# Sequential redesign of a minibinder against a GerMN domain-containing protein

The target was the GerMN domain-containing protein from *Jeotgalibacillus*.

Target sequence: MSVSPERHWFEVAPQVEEVLGGMFSEYNGVTLDLDPEPTRLILNTSFSQSTQNVEESLSELIYAANQTLINLGDIPEDESYIIVVKGENEEELLRHVFNYDTGY

Starting binder sequence: NVRRKIERIKKKLAKVLKLLNLPPKEVDLEEVLKSLKNIKRLLKKALKEAEREGDYEAQERAEIMINYVNWLIAKVEAKIKARQ

Predicted starting complex, target first:
């Protein structure tokens, strides 16, 4: 039948951290939040709301994280997930909901 | 069965992950580390049980979760050391 969803999240989260750690100096790592569904991939950063052009940086970070997930190619079909960017003091700065549709 | 045991362990891990998502001042890193080590122990038991039962999928799930928990333990240990 289908592959277990948590199997792929436990494998991809460390890989996302490694990839993003090489790209963004403000990036402090990744964590998962599995309950309730949908799964949240949490990107921890040192950004704050007062950072100039922070919205562009947050969008770039979310895009890079999602591209990494897509490139790894092991996301179960029709699984919704959320990428959350947290800033200093664990303040949520941005979130984006994704529905993954392979179509193929 | 072993698949149900792994699901219960996943729920324990989900609770520990929520603790790690709290503000740093509110997180008891030593207690989190203790919980992660206990989860690893339970996963190792589940892996041996899955091996005995020939349940290949349960074996793979347990191994993946153990690798993830080891990664978390290393990160938490680094945070504890950095507080010094």
């Amino acid at each position: 039948m289908s592959v277990s969803p948590e199997r792929h999240w436990f494998e991809v989260a460390p890989q996302v951290e490694e990839v993003l750690g090489g790209m963004f100096s403000e990036y402090n790592g990744v964590t998962l939040d599995l309950d309730p569904e949908p799964t949240r991939l949490i990107l921890n950063t040192s950004f704050s709301q007062s950072t100039q052009n922070v919205e562009e940086s947050l969008s770039e970070l979310i895009y890079a994280a999602n591209q990494t997930l897509i490139n790894l190619g092991d996301i179960p079909e029709d699984e919704s997930y959320i990428i959350v960017v947290k800033g200093e003091n664990e303040e949520e700065l941005l979130r984006h909901v994704f529905n993954y549709d392979t179509g193929y | 069965n072993v698949r149900r045991k792994i699901e219960r362990i996943k729920k324990k891990l989900a609770k520990v992950l929520k603790l790690l998502n709290l503000p740093p001042k509110e997180v008891d890193l030593e207690e989190v580390l203790k919980s992660l080590k206990n989860i690893k122990r339970l996963l190792k038991k589940a892996l041996k049980e899955a091996e005995r039962e020939g349940d290949y999928e349960a074996q793979e799930r347990a191994e993946i979760m153990i690798n993830y928990v080891n990664w978390l333990i290393a990160k938490v240990e680094a945070k504890i050391k950095a507080r010094q």

Nothing here was tested at the bench: the structures and the effects on binding alike are a model's predictions.

## L13F and A14M

With the replacements L13F and A14M adopted together, the target was predicted to be held more weakly, so the starting design was kept. Both positions lie on the binder's helix 1. L13 had packed on the target's helical F10, and F13 still did. A14 had made only marginal contact with L34 and D35 in a target loop, whereas M14 packed on F10 and L34. Contact was therefore gained, not lost. One possible reason is that two larger side chains crowded a space already filled, but the pair was not separated.

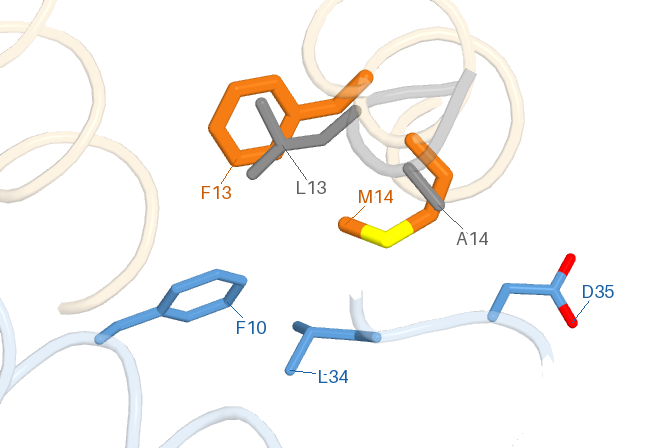
Close-up of L13F and A14M with target residues F10, L34 and D35; the old side chains are gray, the new ones orange and the target's residues blue. Throughout, dashed lines are the polar contacts of just the one model drawn; the discussion ignores those that don't recur across predictions.

## R61Y

The replacement R61Y likely made the binder neither tighter nor looser than the best design so far, which was retained. R61, on the binder's helix 3, had formed a salt bridge with the target's E6. Y61 gave up that charge pair and packed instead on S4, R7 and F10. The broad aromatic ring probably repaid in contact area what was lost in charge.

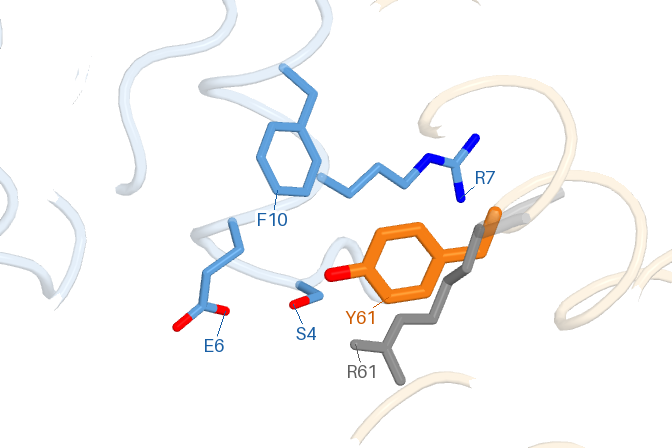
Close-up of R61Y with target residues S4, E6, R7 and F10.

## N21D

In comparison to the best design so far, the binder carrying the replacement N21D showed a predicted loss of affinity for the target, and it was set aside. N21, on helix 1, had hydrogen-bonded to T31 and to the backbone of L32 on a target strand, while its own backbone hydrogen-bonded to K86. D21 lost all three bonds. It gained salt bridges with R40 and K86 and packed on I42, but its negative charge also lay close to D33 and E90. Repulsion from those two acids, added to the lost hydrogen bonds, may have outweighed the new salt bridges.

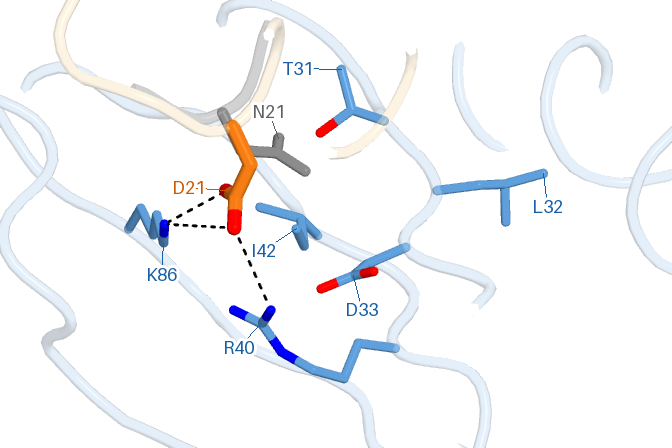
Close-up of N21D with target residues T31, L32, D33, R40, I42 and K86.

## K10V, E60D and I64V

With K10V, E60D and I64V adopted together, the target was predicted to be held more tightly, and this became the best design so far. On helix 1, K10 had formed a salt bridge with E6; V10 merely packed against that residue. On helix 3, E60 had made no steady contact, whereas D60 formed a salt bridge with R7. I64 had packed on E11 alone, while V64 reached R7, F10 and E11. Nearby, the binder's R61 also came to pack on S4. The new charge pair with R7 and the wider contact at position 64 plausibly offset the lost salt bridge, though the three replacements were never tested apart.

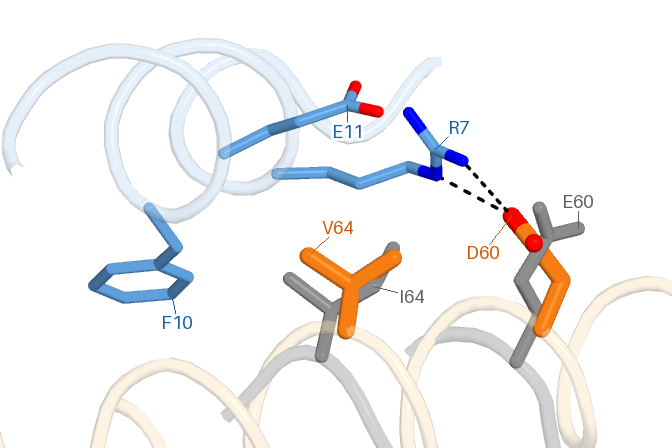
Close-up of E60D and I64V with target residues R7, F10 and E11.

## L13W and K18R

The replacements L13W and K18R together likely made the binder much looser than the best design so far, which stood unchanged. Both sit on helix 1. L13 had packed on F10. K18 had formed a salt bridge with D33, hydrogen-bonded to the backbone of D35 and packed on D35, despite lying near the like-charged R40. For the double variant the model could not settle on a reliable arrangement of the two proteins, so no new contacts can be read. Tryptophan is much bulkier than leucine, which may have mattered, but the blame cannot be divided.

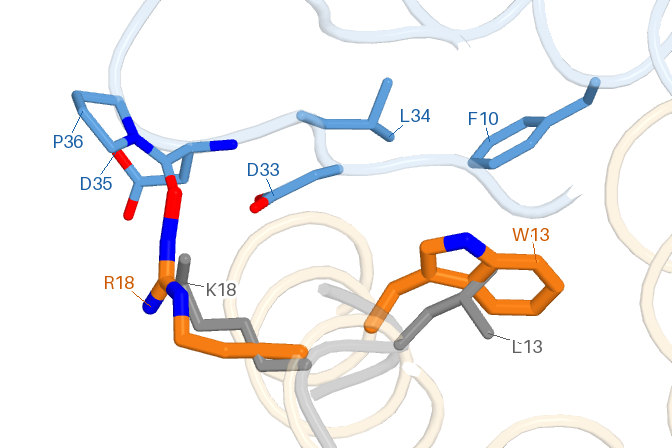
Close-up of L13W and K18R with target residues F10, D33, L34, D35 and P36.

## L17D

In comparison to the best design so far, the binder carrying the replacement L17D showed a predicted gain in affinity for the target, and it was carried forward. L17, on helix 1, had packed on L34; D17 packed on L32 instead. Elsewhere the binder's W71 added packing on A13 and a hydrogen bond to E17, while P24 lost its packing on E90. Replacing a greasy leucine with an acid beside target leucines would not ordinarily be expected to help, and the contacts at position 17 do not explain the gain.

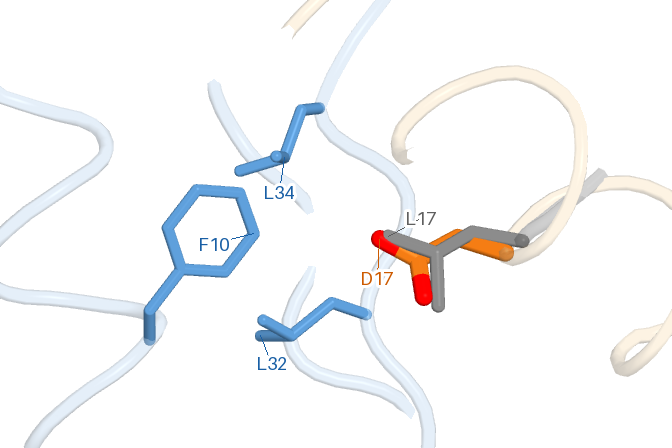
Close-up of L17D with target residues F10, L32 and L34.

## L20N, E57Y and V64L

With L20N, E57Y and V64L adopted together, the target was predicted to be held far more weakly, and the best design so far was kept. On helix 1, position 20 grazed T31 both before and after. On helix 3, E57 had made no steady contact, and Y57 only brushed R7. V64 had packed on R7, F10 and E11; L64 kept R7 and E11 but lost F10. D17 also lost its packing on L32. The lost hydrophobic contact with F10 may have contributed, but these changes seem too small to account for so large a drop.

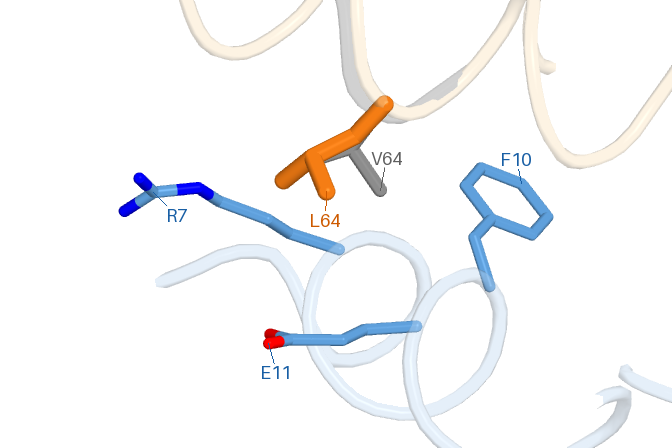
Close-up of V64L with target residues R7, F10 and E11.

## V10T and N21Y

The replacements V10T and N21Y together likely made the binder much looser than the best design so far, and they were not retained. Both lie on helix 1. V10 had packed on E6, and T10 packed on both E6 and F10. N21 had hydrogen-bonded to T31 and to the backbone of L32; Y21 packed on T31, I42 and K86 and hydrogen-bonded to K86. R61 gained a hydrogen bond to S4, while D17 lost L32. The large ring at position 21 may have been a poor substitute for asparagine's compact pairing with the strand, although V10T could have shared in the loss.

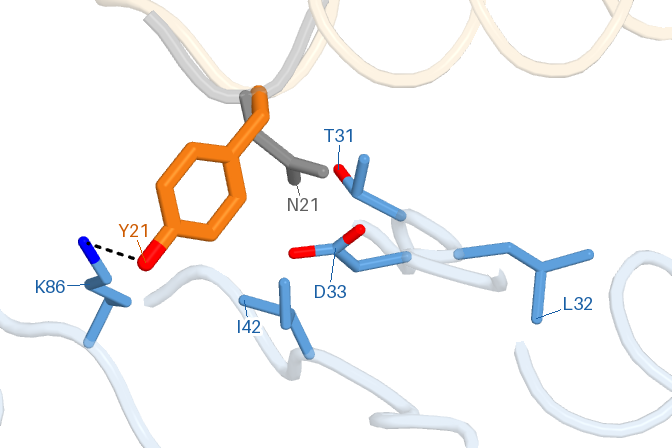
Close-up of N21Y with target residues T31, L32, D33, I42 and K86.

## D60Y

In comparison to the best design so far, the binder carrying the replacement D60Y showed a predicted loss of affinity for the target, and it was dropped. D60, on helix 3, had formed a salt bridge with R7. Y60 packed on R7 and hydrogen-bonded to E11, so contact persisted but the charge pair did not. Since this was the only replacement, the loss belongs to position 60, and the missing negative charge opposite R7 is the likeliest reason.

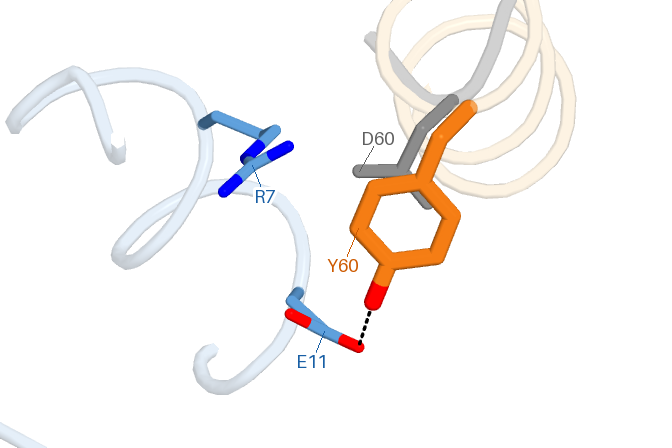
Close-up of D60Y with target residues R7 and E11.

## L13Y, N21D and Y68R

With L13Y, N21D and Y68R adopted together, the target was predicted to be held far more weakly, and the best design so far remained in place. On helix 1, L13 had packed on F10, and N21 had hydrogen-bonded to T31 and the backbone of L32. On helix 3, Y68 had packed on F10, P14 and L32. The model gave no trustworthy placement for the variant, so its contacts cannot be described. Putting a charged arginine where an aromatic ring had met three nonpolar residues may well have been costly, but no single replacement can be held responsible.

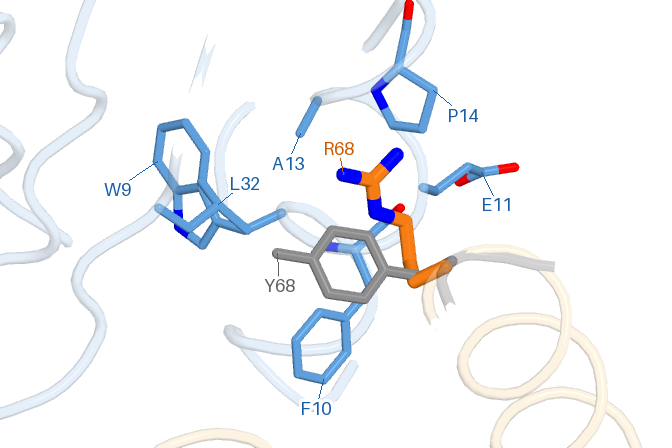
Close-up of Y68R, laid onto the earlier design's pose, with target residues W9, F10, E11, A13, P14 and L32.

## P23Y and R61Q

The replacements P23Y and R61Q together likely made the binder neither tighter nor looser than the best design so far, which was retained. P23, in the loop after helix 1, had packed on E90; Y23 made no steady contact. On helix 3, R61 had paired with E6, whereas Q61 packed on V3 and R7 and hydrogen-bonded to both the side chain and the backbone of S4. R3 gained packing on V3, A14 on L34 and N21 on I42, while K18 lost its packing on D35. Glutamine's new polar contacts may have balanced the lost salt bridge.

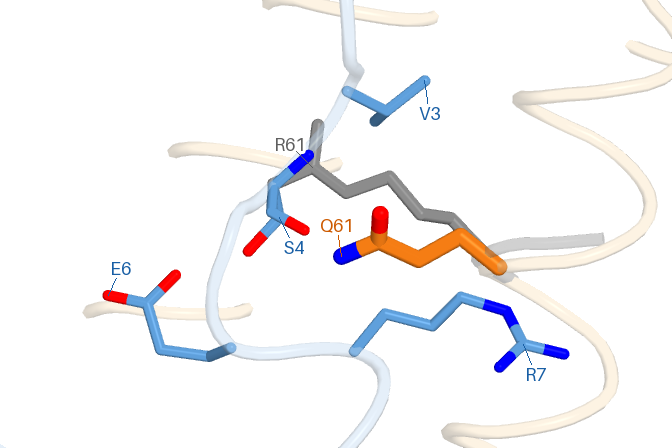
Close-up of R61Q with target residues V3, S4, E6 and R7.

## D17N, K18Q and L20D

In comparison to the best design so far, the binder carrying D17N, K18Q and L20D showed a large predicted loss of affinity for the target, and it was rejected. All three lie on helix 1. D17 had packed on L32; N17 only skimmed T31 and L32. K18 had paired with D33, and Q18 kept just the hydrogen bond to the backbone of D35. Position 20 grazed T31 throughout. N21 lost its hydrogen bonds to T31 and the backbone of L32, and W71 exchanged its hydrogen bond to E17 for packing on V30. Losing lysine's positive charge beside D33 is a reasonable suspect, but the replacements were not separated.

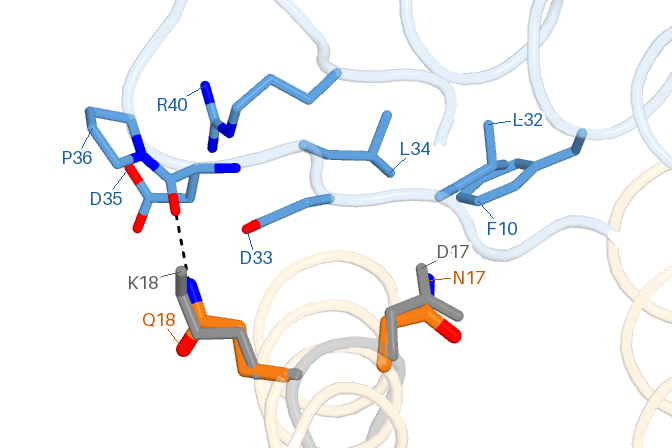
Close-up of D17N and K18Q with target residues F10, L32, D33, L34, D35, P36 and R40.

## V64E and K75R

With V64E and K75R adopted together, the target was predicted to be held far more weakly, and the best design so far was left unaltered. Both are on helix 3. V64 had packed on R7, F10 and E11; E64 packed on E11 alone, with two negative charges close together. K75 had packed on E17, formed a salt bridge with it and hydrogen-bonded to the backbone of V30; R75 kept only the last. R61 lost its salt bridge with E6, and W71 traded its hydrogen bond to E17 for packing on V30. Repulsion between E64 and E11 probably contributed, alongside the loss of the E17 pair.

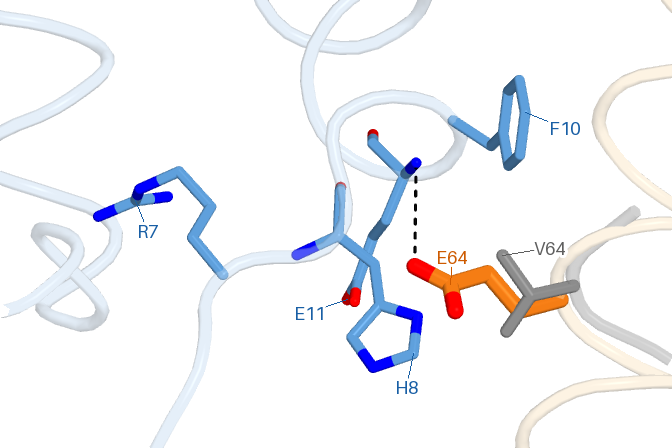
Close-up of V64E with target residues R7, H8, F10 and E11.

## N21K

The replacement N21K likely made the binder much looser than the best design so far, and it was discarded. K21 packed on D33 and formed a salt bridge with it, but the hydrogen bonds of N21 to T31 and the backbone of L32 disappeared. D17 also lost L32, and K18 lost its packing on D35. As with the earlier aspartate, a new salt bridge did not make up for asparagine's lost hydrogen bonds, which suggests that this site suited a neutral polar side chain.

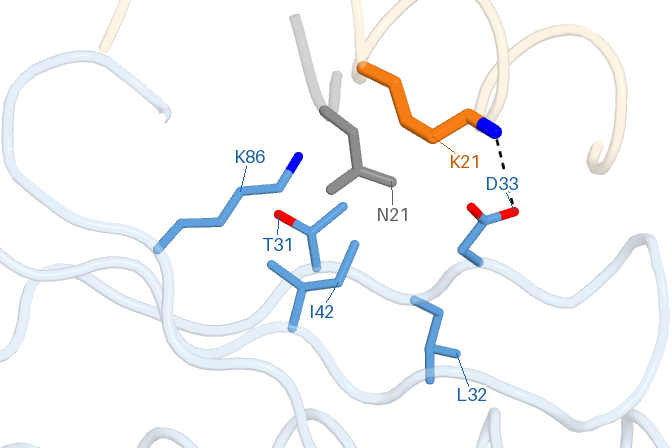
Close-up of N21K with target residues T31, L32, D33, I42 and K86.

## K18T, R61N and M65Y

In comparison to the best design so far, the binder carrying K18T, R61N and M65Y showed a predicted loss of affinity for the target, and it went no further. On helix 1, T18 kept a hydrogen bond to D33 but lost the salt bridge and both contacts with D35. On helix 3, N61 exchanged the salt bridge with E6 for a hydrogen bond to R7, and Y65 packed on R7 as well as F10, where M65 had met F10 alone. N21 gained packing on I42; contact with E90 passed from P23 to P24; V64 lost F10. Two salt bridges vanished together, a plausible cause, though the replacements were not isolated.

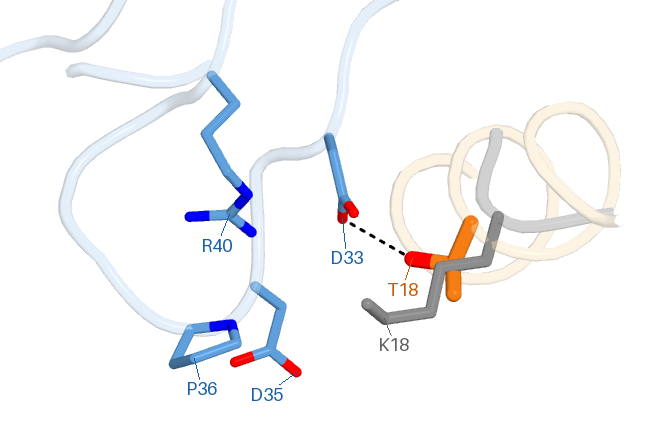
Close-up of K18T with target residues D33, D35, P36 and R40.

## L19I and R61E

With L19I and R61E adopted together, the target was predicted to be held more tightly, and this became the best design so far. Position 19, on helix 1, made no steady contact before or after. On helix 3, R61 had paired with E6; E61 instead hydrogen-bonded to the side chain of S4 and the backbones of V3 and S4, and packed on V3, S4 and R7. A14 gained packing on L34, P24 on E90, and E57 a hydrogen bond to the backbone of M1. The several polar contacts of E61 probably outweighed the lost salt bridge, though a contribution from L19I cannot be excluded.

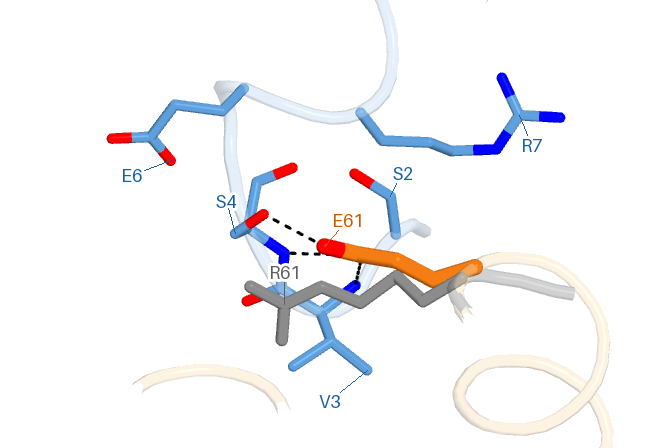
Close-up of R61E with target residues S2, V3, S4, E6 and R7.

## The best design overall

The last variant was the best overall, and was predicted to bind far more tightly than the starting design. It carried K10V, L17D, L19I, E60D, R61E and I64V.

Final binder sequence: NVRRKIERIVKKLAKVDKILNLPPKEVDLEEVLKSLKNIKRLLKKALKEAEREGDYEAQDEAEVMINYVNWLIAKVEAKIKARQ

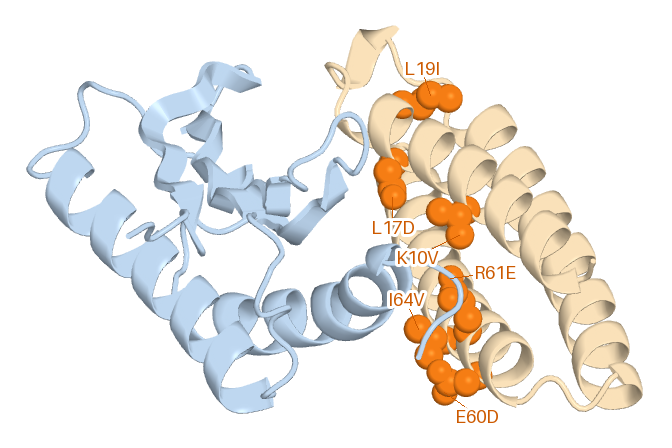
The whole final complex, with the target pale blue, the binder pale orange and the side chains that differ from the start shown as orange spheres.

## What this target wants from a binder

The predictions favored a nonpolar cluster around the target's F10, built from L13, V64, M65 and Y68. Larger aromatics at 13, leucine or glutamate at 64, tyrosine at 65 and arginine at 68 appeared only in weaker variants, always with other replacements, so each is a caution and not a proven fault.

Around this cluster, charge had to match locally. Aspartate at 60 was favored opposite R7, and its loss to tyrosine, tested alone, was unfavorable. Lysine at 18 faced D33 and lysine at 75 faced E17; every variant that changed either was predicted to be weaker, again in combination.

Position 21 gave the clearest lesson. Asparagine was favored against T31 and L32, while aspartate and lysine each failed alone despite forming new salt bridges. Position 61 was more forgiving: arginine, tyrosine and glutamine came out about level, the last alongside P23Y, and glutamate looked best near V3 and S4, with L19I present. Aspartate at 17 was favored over leucine for reasons the contacts do not show.

The predictions therefore favored keeping the nonpolar cluster and the matched charges, and avoiding both like charges near E11 and any exchange of asparagine 21's hydrogen bonds for a salt bridge.